Minibinder design against ferredoxin

The starting design is a helical minibinder of 91 residues that lays its second and third helices, and the loop joining them, against a ferredoxin. All structures and outcomes here are computed, so they are a model's predictions of binding rather than measurements.

Target sequence: MQKVIHERDKCIGCGACAAVCPDFFEMGDDGKSVLKGGKKVGKDFELTVKDAGCCKDAENACPVQIIHVK

Starting design: SYSLEEIYERLERILEKLRGNERLRKIARYAMSLVAAYMEYGEEMKKRALLNALRFMRRRFEELADEDFEEAVREFREALDEFEEIVRRQN

Here is the predicted structure of the unmutated complex.
């Protein structure tokens, strides 16, 4: 199992993660990205999946480095 | 050599040429958002991540476009190439 962590409160709204990984990320109404299916844990959102897929690409494309795949 | 404002405006004009293909319009809008974010937060943005995002957006745009959008693909590539040049010059 892999865990995807999204520090949404630090997102600057650049759209990179949604562009590179639309299966897991989309842009929300407040201009910040949303981790699809993520559950709120503290200030962050987390998703546990068998295969994180393109989330590693999103991690590498986030210019403020707030996406983590563990 | 283009300014970030000129790059943004070029991408904005491309959106009109992409009427009827919402998937391409989404990528163009994300590219516009990236340019806008760079204008505001560029000093805080990691260069390698920006370059990765630009490479991916360019590739995705080309993969999704059919022959009806050949001119838009060329214009999109040129706009992203100019943006990439600006990003690479920043220390």

Along binder helix 2, Tyr30 rests on the target's Ala18, Ala19 and Met27. Binder Ser33, Leu34 and Ala37 gather around target Cys14, and binder Tyr41 lies on Ile12. From the binder's loop, Met45 touches target Ile12 and Pro63, while Lys46 touches Pro63 and Gln65. On helix 3, Ala49 meets target Ala61, Leu50 meets Pro63, Phe56 covers Val20 and Asp57, and Met57 meets Ala19. Hydrogen bonds run to the target's backbone at Cys14, Pro63 and Asn60, from binder Leu34, Lys46 and Asn52 respectively.

Each round makes one substitution in the binder and compares the result with the parent sequence, meaning the best design up to that point.

1. Phe56 to Trp. On binder helix 3, the phenyl ring lies against the target's Val20 and Asp57. Predicted affinity decreases sharply. Trp56 touches the same residues, but elsewhere binder Ala49 leaves target Ala61 and binder Met57 picks up Ala16. The larger indole may fit only by shifting helix 3 on the target. The starting design remains the parent sequence.

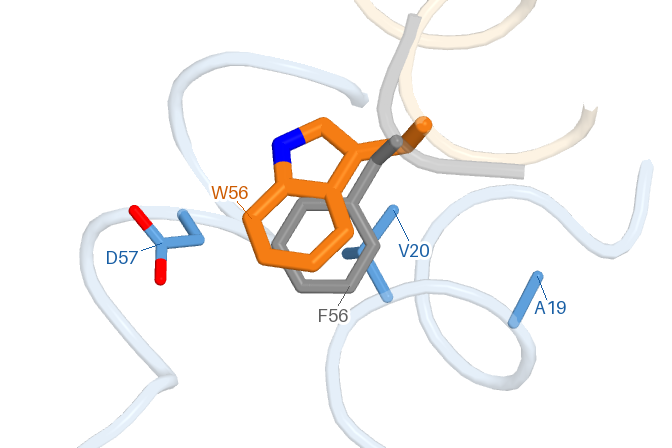
Binder Phe56 to Trp beside target Ala19, Val20 and Asp57, with the old side chain in gray, the new one in orange and the target's residues in blue. Throughout, dashed lines are the polar contacts of just the one model drawn; the text follows the consensus of the predictions, so the two can differ.

2. Asn52 to Asp. This helix 3 asparagine hydrogen-bonds to the backbone of target Asn60. The substitution is computed to be unfavorable and is dropped. Asp52 loses the bond and only grazes Asn60. An amide can donate a hydrogen bond to a backbone carbonyl whereas a carboxylate cannot, which probably explains the loss. The new negative charge may also be unwelcome near the target's Asp57 and Glu59.

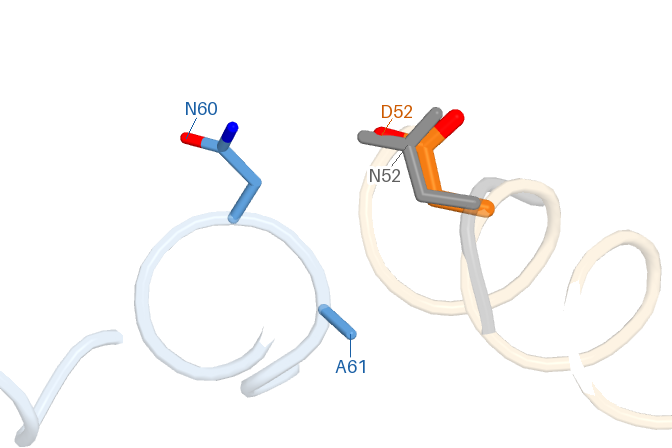
Binder Asn52 to Asp, with target Asn60 and Ala61.

3. Ala49 to Arg. The alanine, early in helix 3, makes a small contact with target Ala61. The predicted effect is neutral, and the parent sequence keeps alanine. Arg49 reaches much further, hydrogen-bonding to Gln65 and the backbone of Glu59 and lying along the target from Asn60 to Pro63. The cost of immobilizing and desolvating a long charged side chain may cancel what these contacts offer.

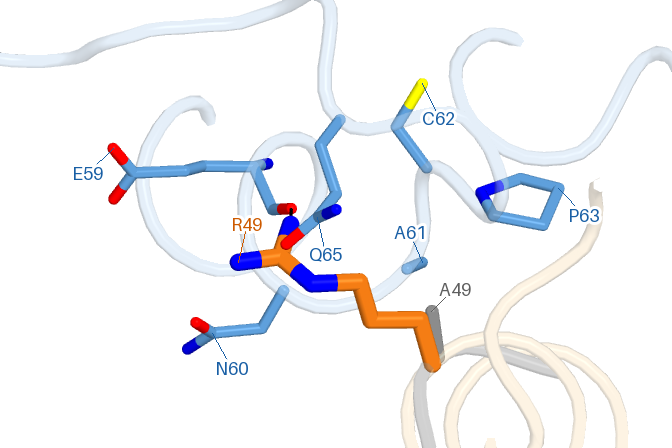
Binder Ala49 to Arg, with target Glu59, Asn60, Ala61, Cys62, Pro63 and Gln65.

4. Glu44 to Lys. At the end of helix 2, the glutamate only brushes the target's Pro63 and Val64. Predicted affinity increases, and Lys44 enters the parent sequence. The lysine is just as peripheral, and binder Ser33 slips off target Cys14, so the contacts do not explain the gain. Reversing the charge could improve longer-range electrostatics or the stability of the helix end, but that is conjecture.

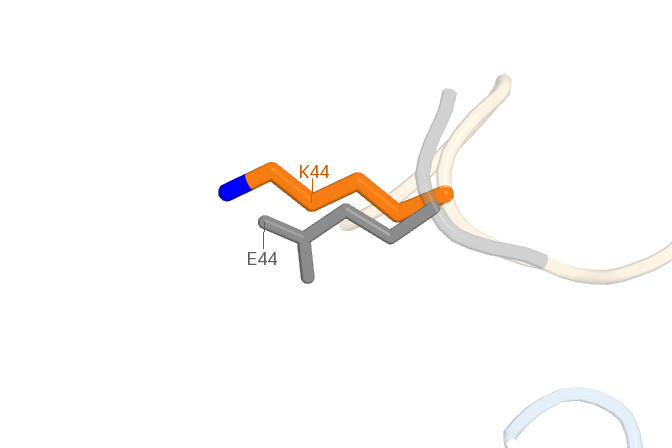
Binder Glu44 to Lys, with no target residue close enough to be drawn.

5. Tyr41 to Ser. The tyrosine ring on helix 2 sits against Ile12, in a loop of the target. The predicted effect is strongly negative, and the serine is discarded. The model can no longer place the binder with confidence, so there are no new contacts to interpret. A small polar side chain presumably cannot supply the broad surface that the ring lays over the isoleucine.

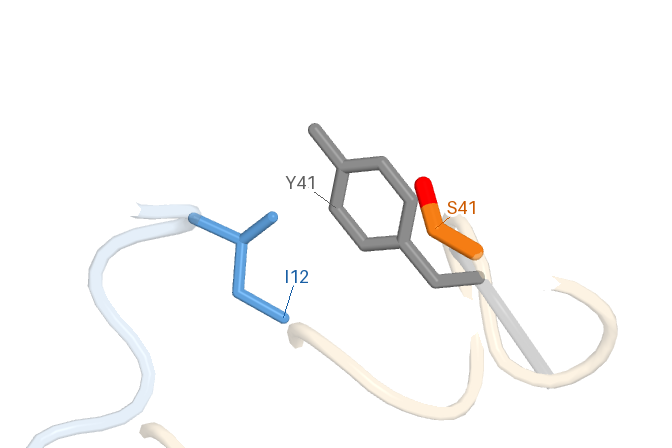
Binder Tyr41 to Ser, with target Ile12.

6. Lys46 to Leu. In the binder's loop, the lysine forms a main-chain hydrogen bond with target Pro63 and leans on Pro63 and Gln65. Predicted affinity is essentially unchanged, so Lys46 stays. Leucine preserves both the bond and the packing. This suggests that the useful part of the lysine is its hydrocarbon stem, and that the charge matters little here.

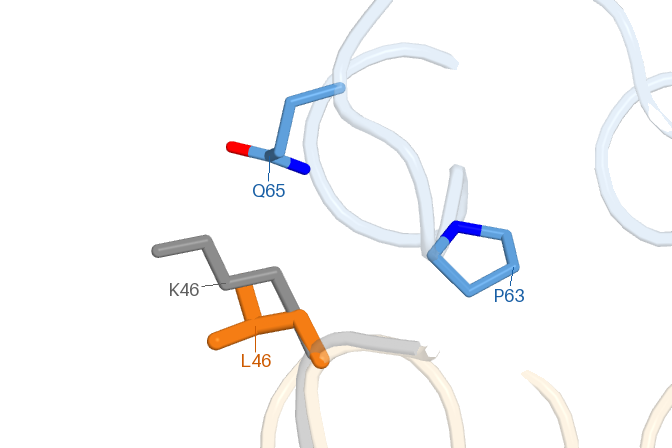
Binder Lys46 to Leu, with target Pro63 and Gln65.

7. Lys46 to Ala. The same loop lysine, in contact with target Pro63 and Gln65, is now cut back to a methyl group. This is computed to be highly unfavorable and is not kept. Ala46 retains the main-chain bond and the Gln65 contact but no longer packs against Pro63, while binder Ser33 returns to target Cys14. Taken with the leucine result, this implies that the position needs some nonpolar bulk, whether to cover the target or to support the binder's own loop.

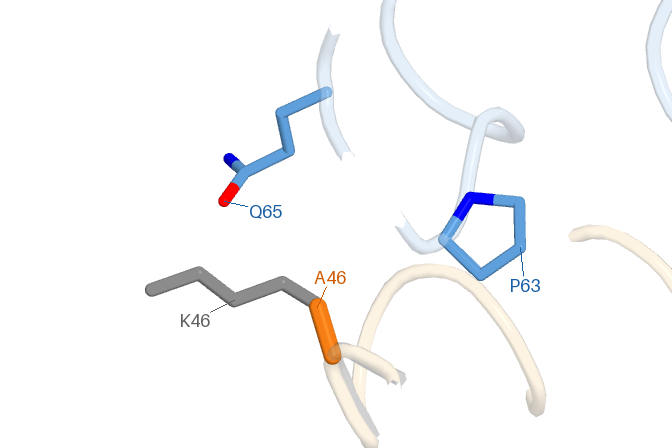
Binder Lys46 to Ala, with target Pro63 and Gln65.

8. Leu34 to Tyr. Midway along helix 2, the leucine presses on target Cys14, and their backbones share a hydrogen bond. Predicted affinity decreases steeply, and the parent sequence stands. No reliable binding arrangement emerges for the variant. The chains approach closely here, and a long, rigid ring probably does not fit the space that leucine occupies.

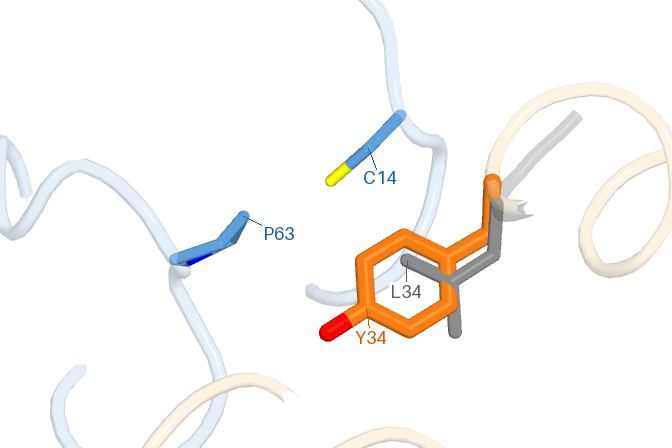
Binder Leu34 to Tyr, with target Cys14 and Pro63.

9. Tyr41 to Ile. This round returns to the helix 2 tyrosine that covers target Ile12. The predicted effect is negative by a wide margin, so Tyr41 is retained. Ile41 still touches Ile12, but binder Met45 loses its contact there, and binder Lys46 and Ala49 stop packing on Pro63. With serine also faring badly, it seems that the ring's size and shape help to seat the neighboring loop, and that hydrophobicity alone is not enough.

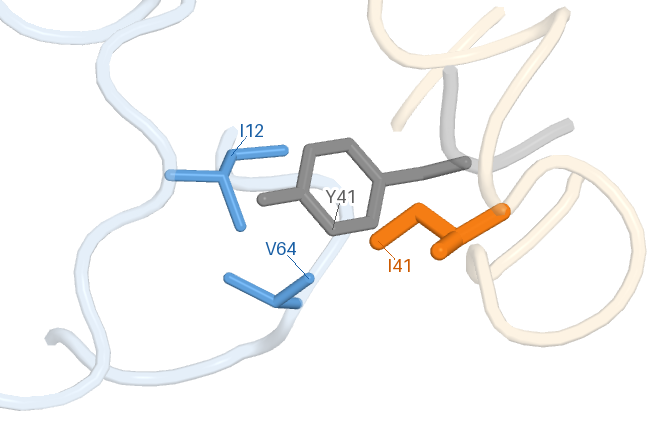
Binder Tyr41 to Ile, with target Ile12 and Val64.

10. Tyr30 to Phe. This helix 2 tyrosine spans Ala18 and Ala19 on a target helix and Met27 on a target strand. The substitution is computed to be very unfavorable and is set aside. The model finds no convincing placement for the binder, although only a hydroxyl has been removed. That group may matter at the edge of the patch, but the tyrosine shows no hydrogen bond to the target, and its contacts do not account for so large an effect.

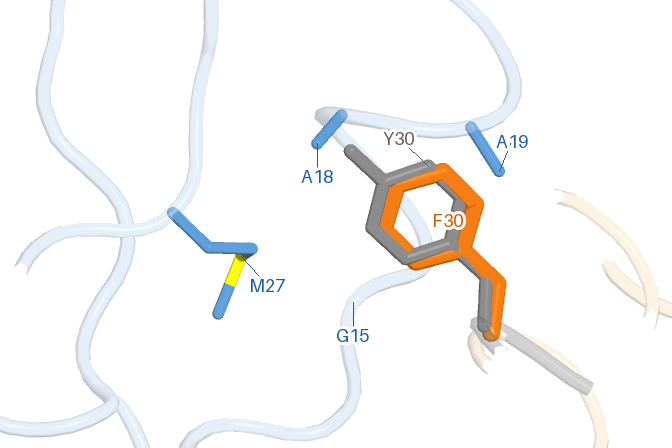
Binder Tyr30 to Phe, with target Gly15, Ala18, Ala19 and Met27.

11. Ala37 to Asp. The alanine's methyl group points from helix 2 onto target Cys14. A large decrease in predicted affinity follows, and the parent sequence keeps Ala37. The position of the binder on the target becomes uncertain. Aspartate would probably crowd a tight spot and bury a negative charge with no partner to offset it.

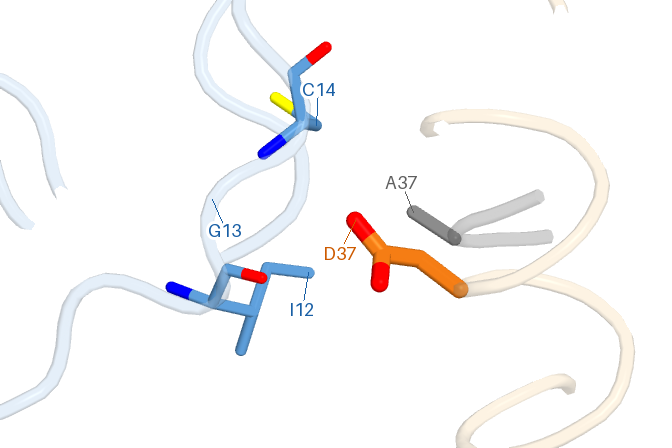
Binder Ala37 to Asp, with target Ile12, Gly13 and Cys14.

12. Phe56 to Asn. The helix 3 ring over target Val20 and Asp57 gives way to a short amide. The predicted effect is heavily negative, and the substitution goes no further. Here too, the model cannot settle on a complex. Asparagine is a poor match for the valine's nonpolar surface and a weak helix former, and either property could contribute.

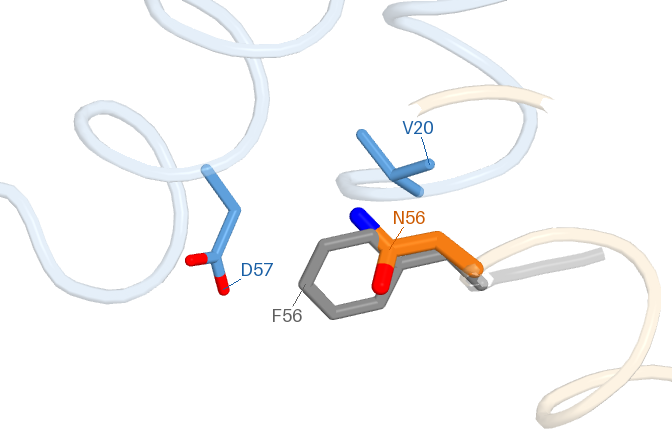
Binder Phe56 to Asn, with target Val20 and Asp57.

13. Ala37 to Gln. The small helix 2 residue facing target Cys14 is replaced by a longer, uncharged one. Predicted affinity decreases greatly, leaving the parent sequence as it is. Gln37 still touches Cys14 and hydrogen-bonds to the backbone of target Ile12, and binder Ser33 gains bonds to the backbone of Gly13 and Cys14. However, the main-chain bond between binder Leu34 and Cys14 disappears. Since both aspartate and glutamine do poorly, extra size or polarity here probably disturbs the close fit of helix 2, and new hydrogen bonds do not make up for it.

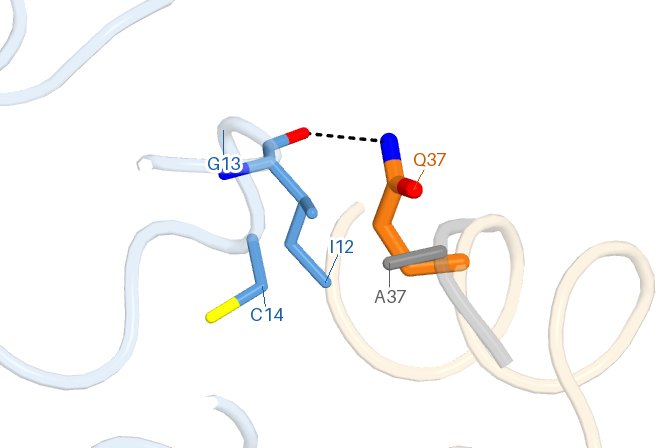
Binder Ala37 to Gln, with target Ile12, Gly13 and Cys14.

14. Ala49 to Lys. In the current parent sequence, this helix 3 alanine touches target Ala61 and Pro63. The substitution is computed to be favorable, and Lys49 is carried forward alongside Lys44. It hydrogen-bonds to the backbone of target Glu59 and runs along Asn60, Cys62, Pro63 and Gln65. Around it, binder Ala53 and Phe56 gain contact with Ala61 and Met57 with Ala16, while Lys46 and Leu50 give up their packing on Pro63. Arginine made a similar reach to no benefit, so the slimmer lysine may let helix 3 settle better, although the arginine was tried before Lys44 was present.

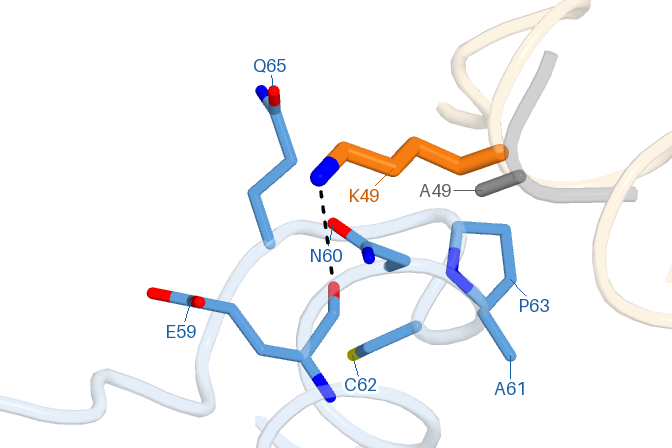
Binder Ala49 to Lys, with target Glu59, Asn60, Ala61, Cys62, Pro63 and Gln65.

15. Phe56 to Val. The ring on helix 3 now contacts target Ala61 as well as Val20 and Asp57. The predicted effect is negligible, and the parent sequence keeps phenylalanine. Val56 touches only Val20, and binder Met57 loses target Ala16. That so small a residue holds level suggests that nonpolar contact with Val20 is the main job of this position and that an aromatic ring is optional.

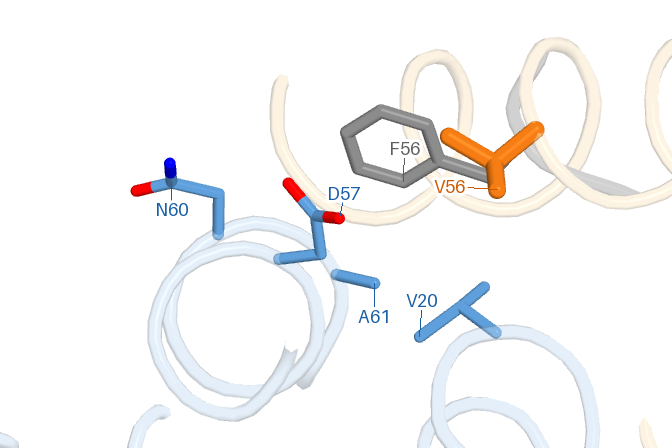
Binder Phe56 to Val, with target Val20, Asp57, Asn60 and Ala61.

16. Phe56 to Leu. The starting point is again the phenylalanine against target Val20, Asp57 and Ala61. Predicted affinity increases, and Leu56 joins the parent sequence. Leucine keeps the contacts with Val20 and Asp57 and lets go of Ala61. It reaches further than valine, takes less room than phenylalanine or tryptophan, and lacks the polarity of asparagine. A medium-sized nonpolar side chain that favors helices therefore appears to suit this spot best.

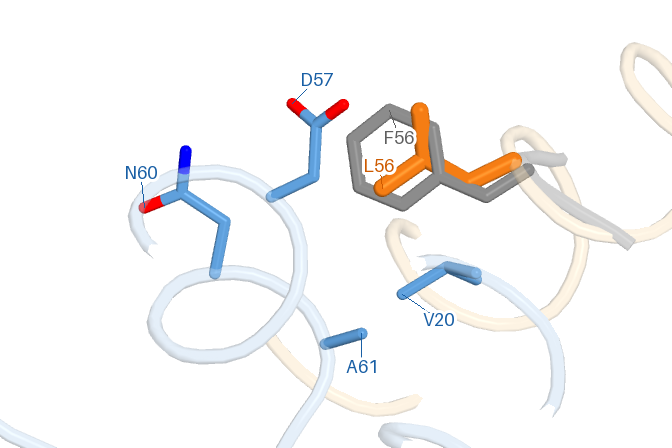
Binder Phe56 to Leu, with target Val20, Asp57, Asn60 and Ala61.

17. Tyr30 to Ile. By this point, the helix 2 tyrosine touches target Gly15 in addition to Ala18, Ala19 and Met27. The predicted effect is negative, and the substitution is not adopted. Ile30 keeps Gly15 and the alanines but falls short of Met27. Binder Leu34 also loses its main-chain bond to Cys14, Met57 leaves Ala16, and binder Arg60 leaves Val20. The full tyrosine may help to set the angle of both helices on the target, though the contacts leave open why phenylalanine, in an earlier parent sequence, cost more than isoleucine does.

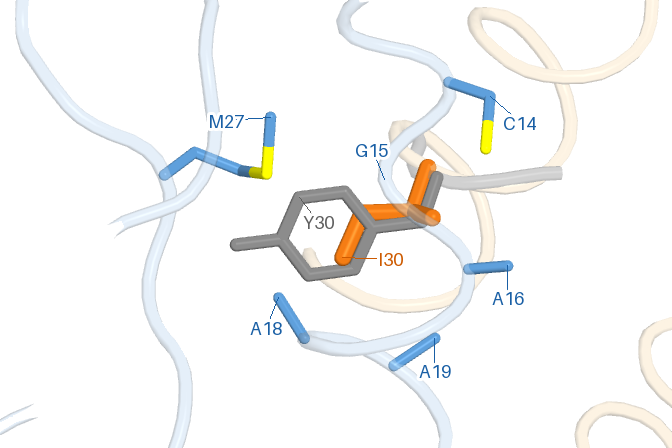
Binder Tyr30 to Ile, with target Cys14, Gly15, Ala16, Ala18, Ala19 and Met27.

The best design overall comes from round 16 and carries Glu44 to Lys, Ala49 to Lys and Phe56 to Leu.

Final design: SYSLEEIYERLERILEKLRGNERLRKIARYAMSLVAAYMEYGEKMKKRKLLNALRLMRRRFEELADEDFEEAVREFREALDEFEEIVRRQN

Its predicted affinity is far higher than that of the starting design, and the model is confident of its interface. The original hydrogen bonds to the target's backbone persist, joined by that of Lys49. Further along helix 3, binder Arg59 forms a salt bridge with target Asp57, and binder Arg60 hydrogen-bonds to the backbone of Ala19 while resting on Val20 and Pro22. Neither arginine was substituted, so their contributions are untested.

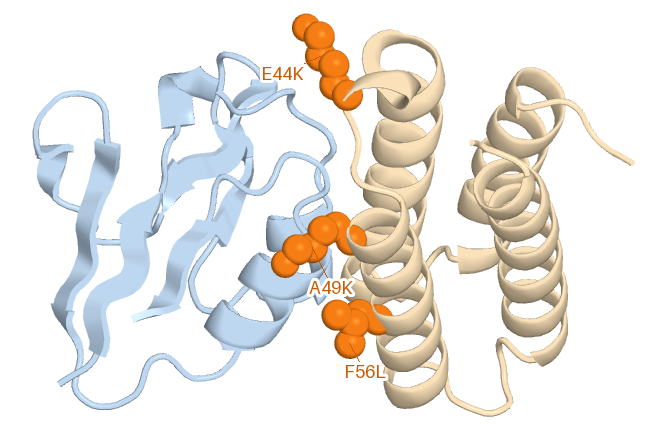
The whole final complex, with the target in pale blue, the binder in pale orange and the side chains that differ from the starting design as orange spheres.

For this target, the predictions favor close nonpolar packing combined with hydrogen bonds to its exposed backbone. On binder helix 2, they favor tyrosine at 30 over the target's Ala18, Ala19 and Met27, leucine at 34 and a small alanine at 37 against Cys14, and tyrosine at 41 over Ile12. Lysine is preferred to glutamate at the peripheral position 44, for reasons that remain unclear, and loop position 46 calls for the hydrocarbon bulk of lysine or leucine near target Pro63 and Gln65. On helix 3, the preferred residues are lysine at 49 reaching the backbone of Glu59, asparagine at 52 bonding to the backbone of Asn60, and leucine at 56 on Val20.

The predictions argue against replacing either tyrosine, adding bulk or charge next to target Cys14, shrinking position 46 to alanine, putting an acid at 52, and placing a very large or a polar side chain at 56. They also give no reason to pursue extra contacts for their own sake, since a side chain that touches more of this target does not necessarily raise predicted affinity.